Side-chain substitutions in a helical minibinder against RepA

The starting design is an 84-residue minibinder that lays two helices across replication protein RepA from a Candidatus Aenigmatarchaeota archaeon. All structures here are modeled, so every effect on binding is a prediction rather than a measurement.

Target sequence: MEFYKPRKVASIENDDKKLTLLGKVVDASDGYFVLSDETGKIKINSNFKVEKGSLVRVFCSKFDEELIADFIQNMEGLDWELWKKAESLYLRLI

Starting design: NEKEDLEKLSPEELFEVAVLAAVRLATRALEELWSEAYEEEAEKVGGKPSKEEKLEIQKKLEAKLAPPQKAFAEFKKAARAALQ

Here is the predicted structure of the unmutated complex.
């Protein structure tokens, strides 16, 4: 079983096949939406109805240079400050 | 070494680390629940769902996982309140 790898837009690797991105929807159109995180913006091919401004975690399959959404986890109410603090503090202990 | 690092923390800092670690673990657990549920539904349609099939699968996942998703949202609120 292949796990989805958590990535930032800038850290997506050419050989990635399944990845997750956490970010804000900055554009939503027929057949795709654009996700923005602190490292960049990326187009995700999708028939999902997402609202511009939504915070989502998108589980993607990658084919060549294109991302296709497999499913979306609504992260409305996610505390970015809490998550970043948890990650930073945890890494300090390792 | 991990034991020495923990021994250097004040009781307040140790409490913060424990709460933040719990948030991280709960987040990972929820991601795994979603991933497992998706794979189960995807297998029912041959393992490679079309874009239209993914819409139907998404609806099923949202219904099936609504309770743990709500619990996670409440857990995050409690964690933030505890760290104020």
């Amino acid at each position: 079983m292949e796990f989805y790898k958590p990535r930032k837009v800038a850290s997506i690797e050419n050989d990635d096949k399944k990845l997750t991105l956490l970010g804000k929807v900055v554009d939503a159109s027929d057949g795709y939406f654009v996700l923005s995180d602190e490292t960049g913006k990326i187009k995700i091919n999708s028939n999902f109805k997402v609202e511009k401004g939504s915070l989502v975690r998108v589980f993607c399959s990658k084919f060549d240079e294109e991302l296709i959404a497999d499913f979306i986890q609504n992260m409305e109410g996610l505390d970015w400050e809490l998550w970043k603090k948890a990650e930073s503090l945890y890494l300090r202990l390792i | 070494n991990e034991k020495e690092d923990l021994e250097k923390l004040s009781p307040e800092e140790l409490f913060e680390v424990a709460v933040l670690a719990a948030v991280r673990l709960a987040t990972r657990a929820l991601e795994e629940l979603w991933s497992e549920a998706y794979e189960e539904e995807a297998e029912k349609v041959g393992g490679k769902p079309s874009k239209e099939e993914k819409l139907e699968i998404q609806k099923k996942l949202e219904a099936k996982l609504a309770p743990p998703q709500k619990a996670f949202a409440e857990f995050k609120k409690a964690a933030r309140a505890a760290l104020q």

On the binder's first helix, Val17, Leu20, Arg24 and Thr27 lie against a largely hydrophobic target helix, while Glu31, Trp34 and Tyr38 cover the target's strands. The second helix meets a target loop through Lys51 and Leu55, and the strands through Gln58 and Leu61. Salt bridges join binder Glu31, Lys54 and Arg80 to target Arg57, Asp70 and Asp79, respectively. Each design is compared with the baseline, the best design so far, which is initially this one.

K54E, in the binder's second helix, is predicted to disfavor binding. Lys54 pairs with target Asp70 and hydrogen-bonds to the backbone of target Ala69, whereas the glutamate variant cannot be placed with confidence. Reversing the charge probably turns an attraction into a repulsion, and the lysine stays.

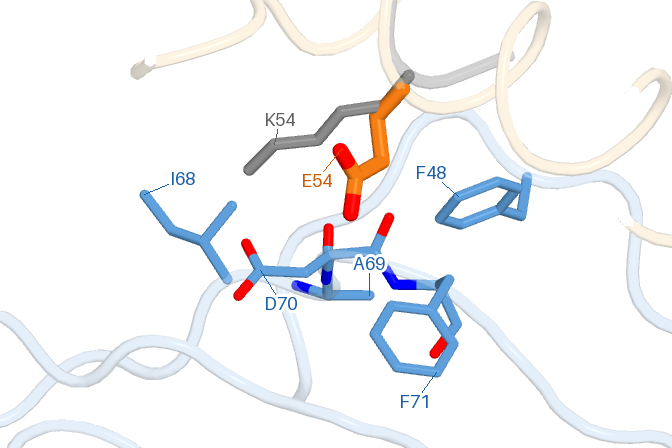
K54E is laid onto the earlier design's pose near target Ala69 and Asp70, with the old side chain gray, the new one orange and target residues blue. The close-ups each come from a single predicted structure, whose polar contacts are dashed; the text follows the consensus of the predictions, so the two can differ.

Bearing the V17I substitution, the binder is expected to bind with about the same strength. Val17, in the first helix, rests against target Leu89 and Leu93, and isoleucine retains only Leu89. Either branched hydrophobic side chain seems to suit this surface, and the baseline is unchanged.

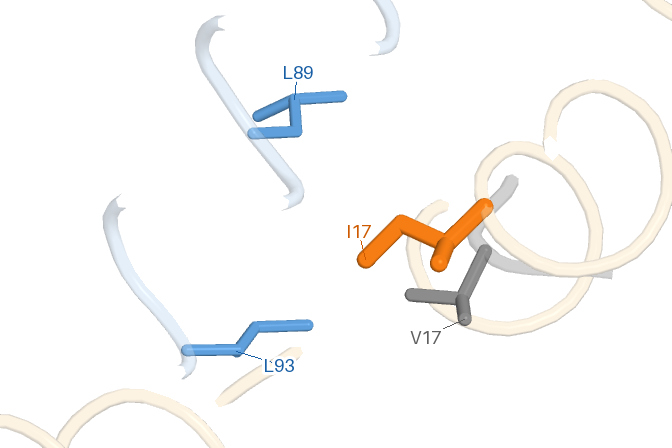
V17I is shown beside target Leu89 and Leu93.

E52D moves predicted binding neither up nor down. Glu52, in the second helix, only grazes target Asn47, while the shorter aspartate hydrogen-bonds to it. The new bond brings no evident benefit, perhaps because it replaces bonds to water, and the substitution is not kept.

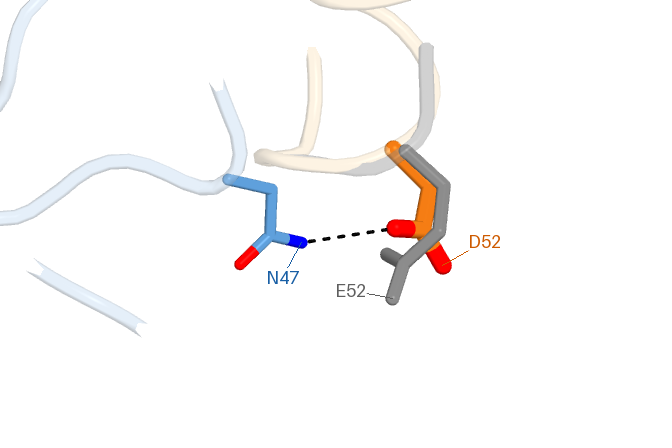
E52D is shown beside target Asn47.

The computed outcome of R80D is a less stable complex. Arg80, late in the second helix, forms a salt bridge with target Asp79, and with aspartate there the binder has no reliable placement. Facing carboxylates are a plausible cause, and arginine is retained.

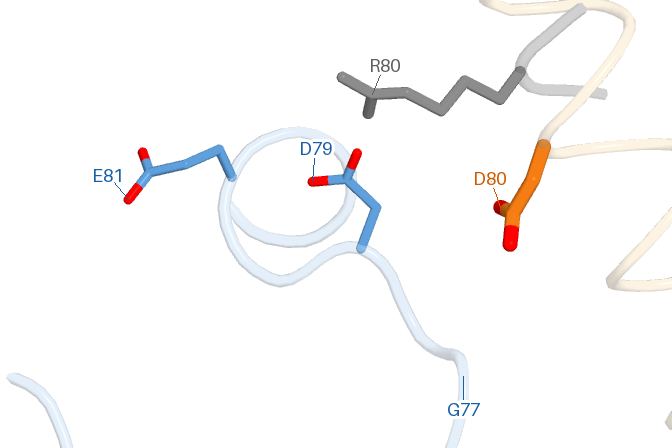
R80D is shown with target Gly77, Asp79 and Glu81.

Swapping in R80N is predicted to leave an about equally good binder. Asparagine trades the bridge to target Asp79 for a hydrogen bond to the backbone of target Gly77. Elsewhere, binder Glu2 and Leu83 gain contacts with target Arg92 and Leu82, respectively. The salt bridge thus appears replaceable, suggesting that aspartate suffers from its negative charge. The baseline keeps Arg80.

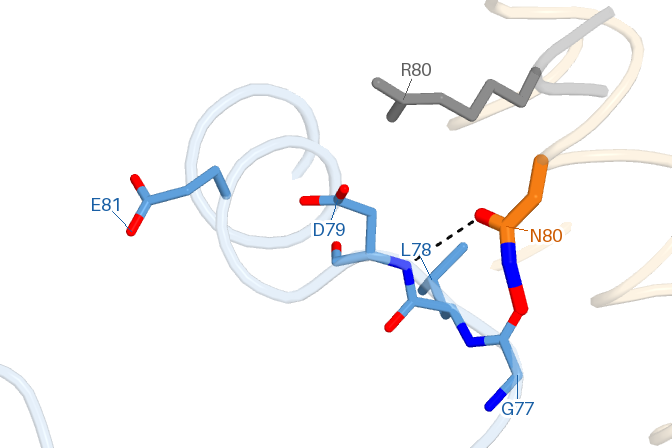
R80N is shown with target Gly77, Leu78 and Asp79.

The T27Y variant roughly keeps its predicted affinity. Thr27, in the first helix, touches target Trp83, and tyrosine extends that contact to Met75 and Leu78. There is apparently room for a ring, but the added contact brings no clear gain, and threonine stays.

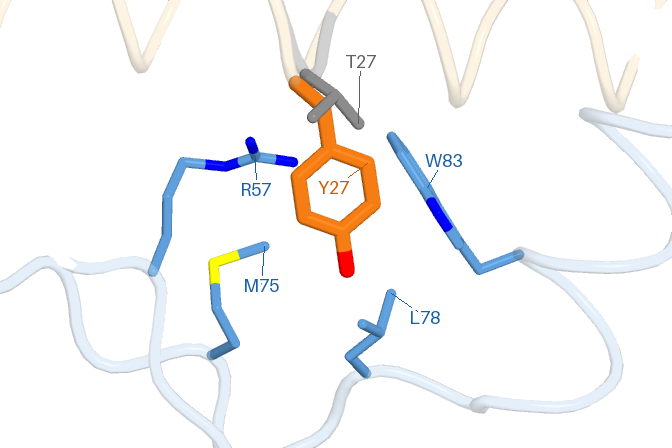
T27Y is shown among target Met75, Leu78 and Trp83.

S35E, in the first helix, favors binding in the model. Serine hardly reaches target Tyr4, Phe59 and Phe71, whereas glutamate settles against Tyr4 and Phe59. Its longer chain probably spans a gap, offering methylene groups to the aromatic rings while keeping a polar tip. This design becomes the baseline.

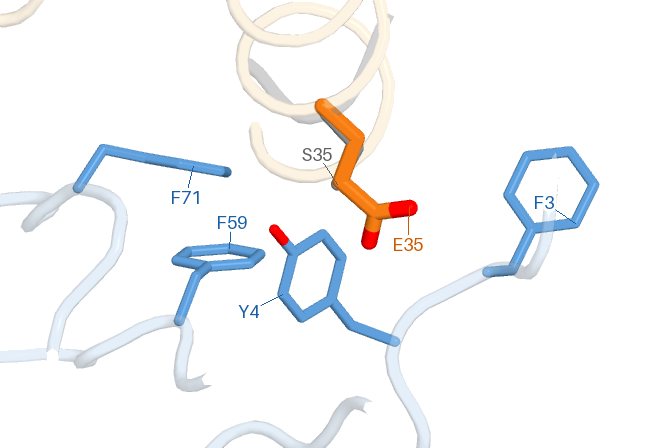
S35E is shown with target Tyr4, Phe59 and Phe71.

With E43Q added, the binder's computed binding strength is essentially unchanged. Neither side chain at this first-helix position makes lasting contact with the target, so the charge seems to matter little. Binder Leu20 loses its contact with target Leu82 at no apparent cost. The substitution is not carried forward.

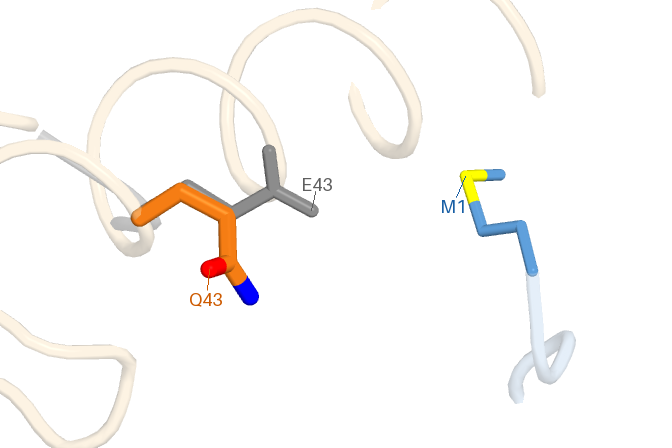
E43Q is shown with target Met1.

E35R pushes predicted binding downward. Binder Glu35 lies against target Tyr4 and Phe59, while arginine keeps Tyr4 but exchanges Phe59 for Phe3. Length alone is evidently not enough. A positive charge may be unwelcome near strands that carry target Lys18 and Arg57, or arginine may simply fit less well. Glu35 remains.

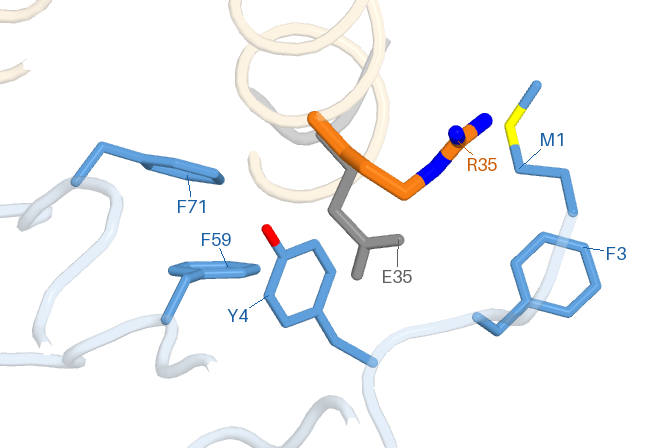
E35R is shown with target Phe3, Tyr4 and Phe59.

The modeled outcome of E43D is a complex of much the same stability. Aspartate, like the glutamate it replaces, has no persistent partner on the target. Binder position 43 therefore seems to tolerate shortening as well as loss of charge, and the baseline stands.

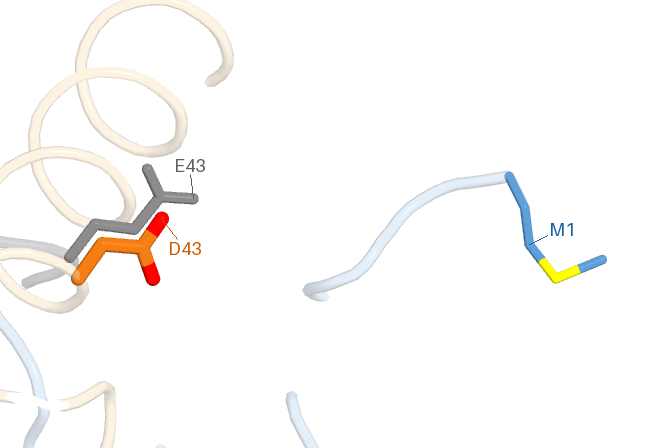
E43D is shown with target Met1.

Introducing W34T is expected to leave a far weaker binder. Trp34, in the first helix, lies against target Phe71 and Gln73, and the threonine variant yields no trustworthy bound arrangement. A small polar side chain presumably cannot replace the broad indole surface over these strand residues, so tryptophan stays.

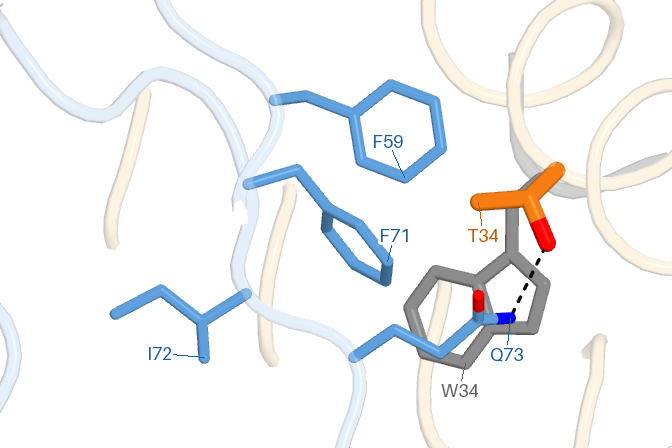
W34T is shown with target Phe71 and Gln73.

The L55Y variant loses predicted affinity. Leu55, in the second helix, fits against target loop residues Asn47 and Phe48, but tyrosine only brushes Phe48, and the binder shifts. Binder Arg24 gains contact with target Glu87, and binder Pro68 with target Gln73 and Met75. Meanwhile, target Lys85 loses its salt bridge to binder Glu16 and its contact with binder Leu20, and binder Gln69 loses its hydrogen bond to the backbone of target Asn74. The ring may be too bulky for this site, disturbing distant contacts, and leucine is kept.

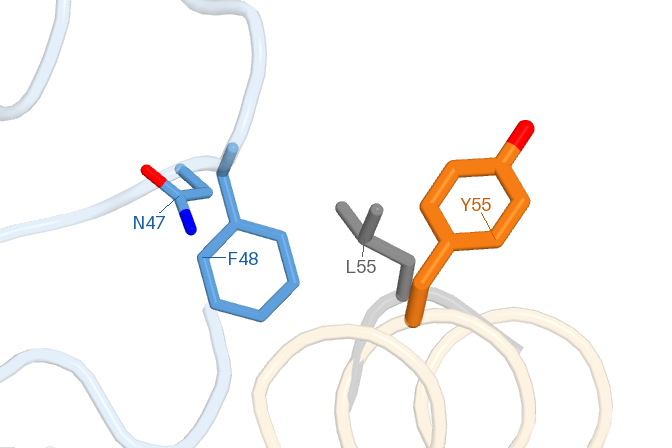
L55Y is shown beside target Asn47 and Phe48.

E52Y, at the edge of the binding region, is predicted to disfavor binding strongly. Binder Glu52 makes only glancing contact with target Asn47, yet the placement of the tyrosine variant is uncertain. The contacts do not explain so large an effect. Since aspartate was tolerated, either lost charge or added bulk could be responsible. Glu52 stays.

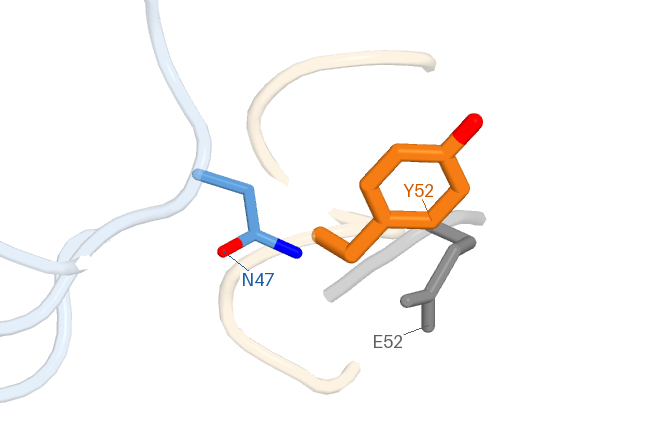
E52Y is laid onto the earlier design's pose beside target Asn47.

Bearing Q58D, the binder is computed to bind much less strongly. Gln58, in the second helix, rests on target Phe48 and hydrogen-bonds to the backbone of target Ile72, and no dependable pose emerges with aspartate. Shorter, charged and lacking an amide donor, aspartate probably cannot make that bond and may be repelled by target Asp70. Glutamine is retained.

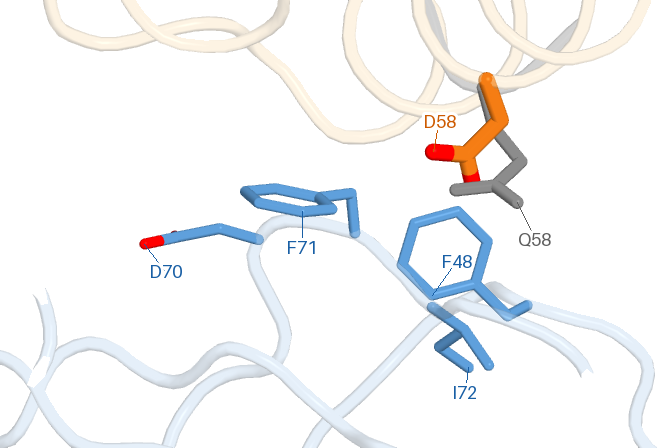
Q58D is laid onto the earlier design's pose near target Phe48, Asp70 and Ile72.

E2S leaves predicted binding about where it was. Glu2, in a loop at the binder's amino terminus, skims target Arg92 and Leu93, and serine is similarly peripheral beside Leu93 and Ile94. Such light contacts probably contribute little, and the baseline is unchanged.

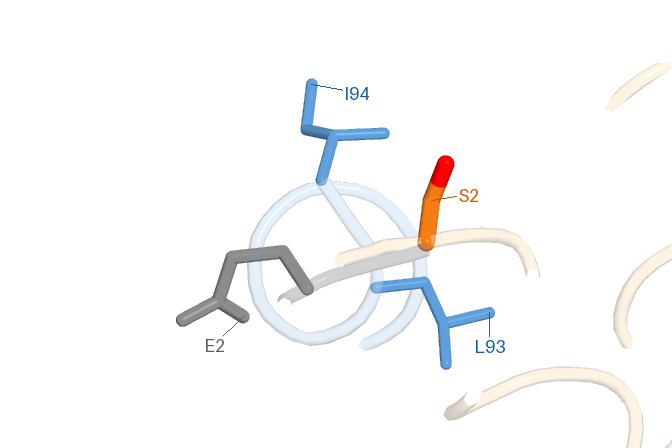
E2S is shown near target Leu93 and Ile94, with the old binder laid onto the new pose.

The outcome of V17I, now on the baseline carrying Glu35, is a complex of similar predicted stability. Valine and isoleucine both touch target Leu89, so the extra carbon again finds no new partner. Valine stays.

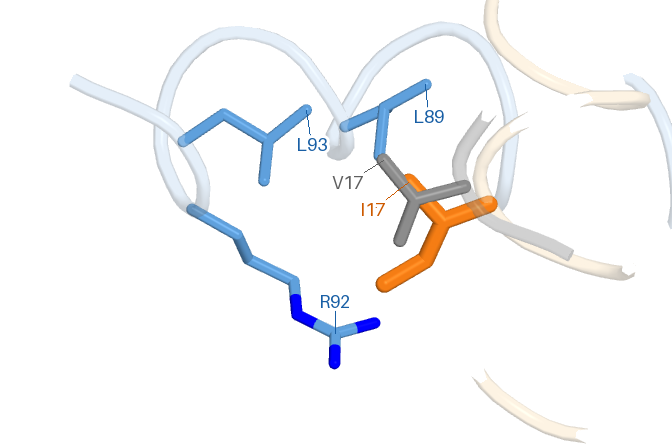
V17I is shown with target Leu89, Arg92 and Leu93.

Swapping in K51Y is expected to give a comparable binder. Lys51, in the second helix, contacts target Asn47, and tyrosine reaches target Ser46 and Ile68 as well. As at binder position 27, a wider footprint brings no clear advantage, and the substitution is not adopted.

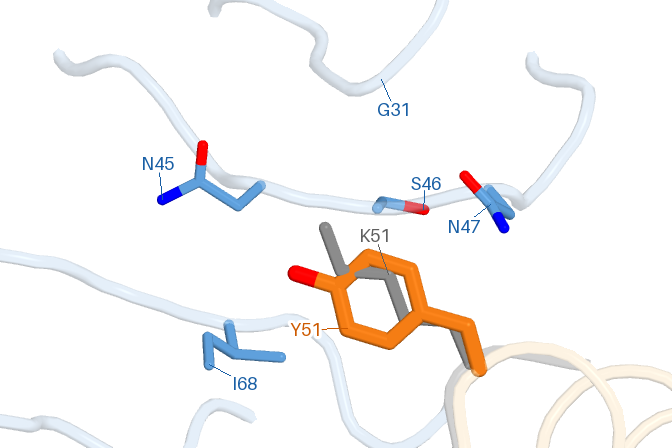
K51Y is shown with target Ser46, Asn47 and Ile68.

The K76M variant gains substantially in predicted affinity. Lys76, in the second helix, touches only target Leu78, whereas methionine nestles against Gly77, Leu78, Asp79 and Leu82, where a target loop enters a helix. A flexible, uncharged side chain can probably bury itself beside these leucines without the cost of stripping water from a charge. Elsewhere, binder Val23 meets target Ala86, binder Phe72 meets target Met75, and binder Glu35 hydrogen-bonds to the backbone of target Tyr4. Binder Leu6, Glu35 and Lys51 lose contact with target Leu93, Phe59 and Asn47, respectively. This design becomes the baseline.

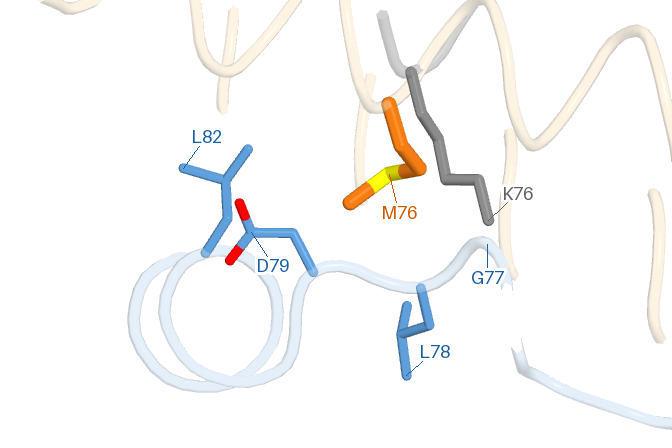
K76M is shown with target Gly77, Leu78, Asp79 and Leu82.

The best design overall is S35E+K76M, which has a confidently modeled interface and is predicted to bind far better than the starting design.

Final design: NEKEDLEKLSPEELFEVAVLAAVRLATRALEELWEEAYEEEAEKVGGKPSKEEKLEIQKKLEAKLAPPQKAFAEFMKAARAALQ

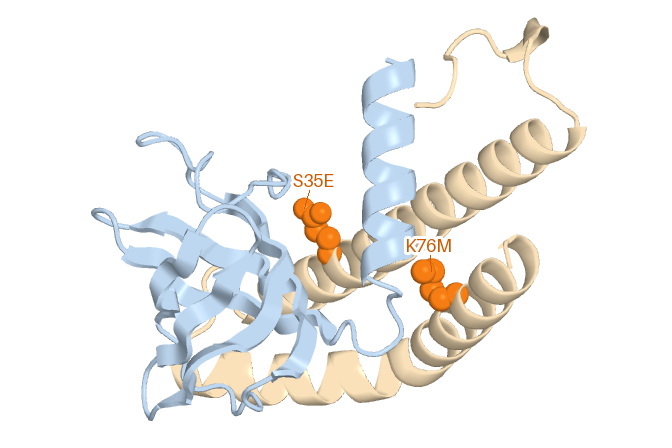
The whole final complex is shown with the target pale blue, the binder pale orange and the S35E+K76M side chains as orange spheres.

The predictions favor a binder that covers both the target's aromatic strand surface and its hydrophobic helix and adjoining loop. At the strands and nearby loops, they favor a broad aromatic at binder position 34 against target Phe71, glutamate at 35 against Tyr4, a positive charge at 54 opposite Asp70, leucine at 55 against Phe48, and a glutamine amide at 58 reaching the Ile72 backbone. At the helical end, they favor methionine at binder position 76 against target Leu78 and Leu82, and accept valine or isoleucine at 17 and arginine or asparagine at 80. Binder Leu20, Glu31, Tyr38, Leu61 and Phe72 also line the interface, although no substitution tests them.

On the binder, the predictions argue against acidic side chains at 54, 58 and 80, arginine at 35, a small residue such as threonine at 34, and tyrosine at 52 or 55. The substitutions at 2 and 43 make little difference, as do tyrosines at 27 and 51, so touching more of this target does not in itself improve predicted binding.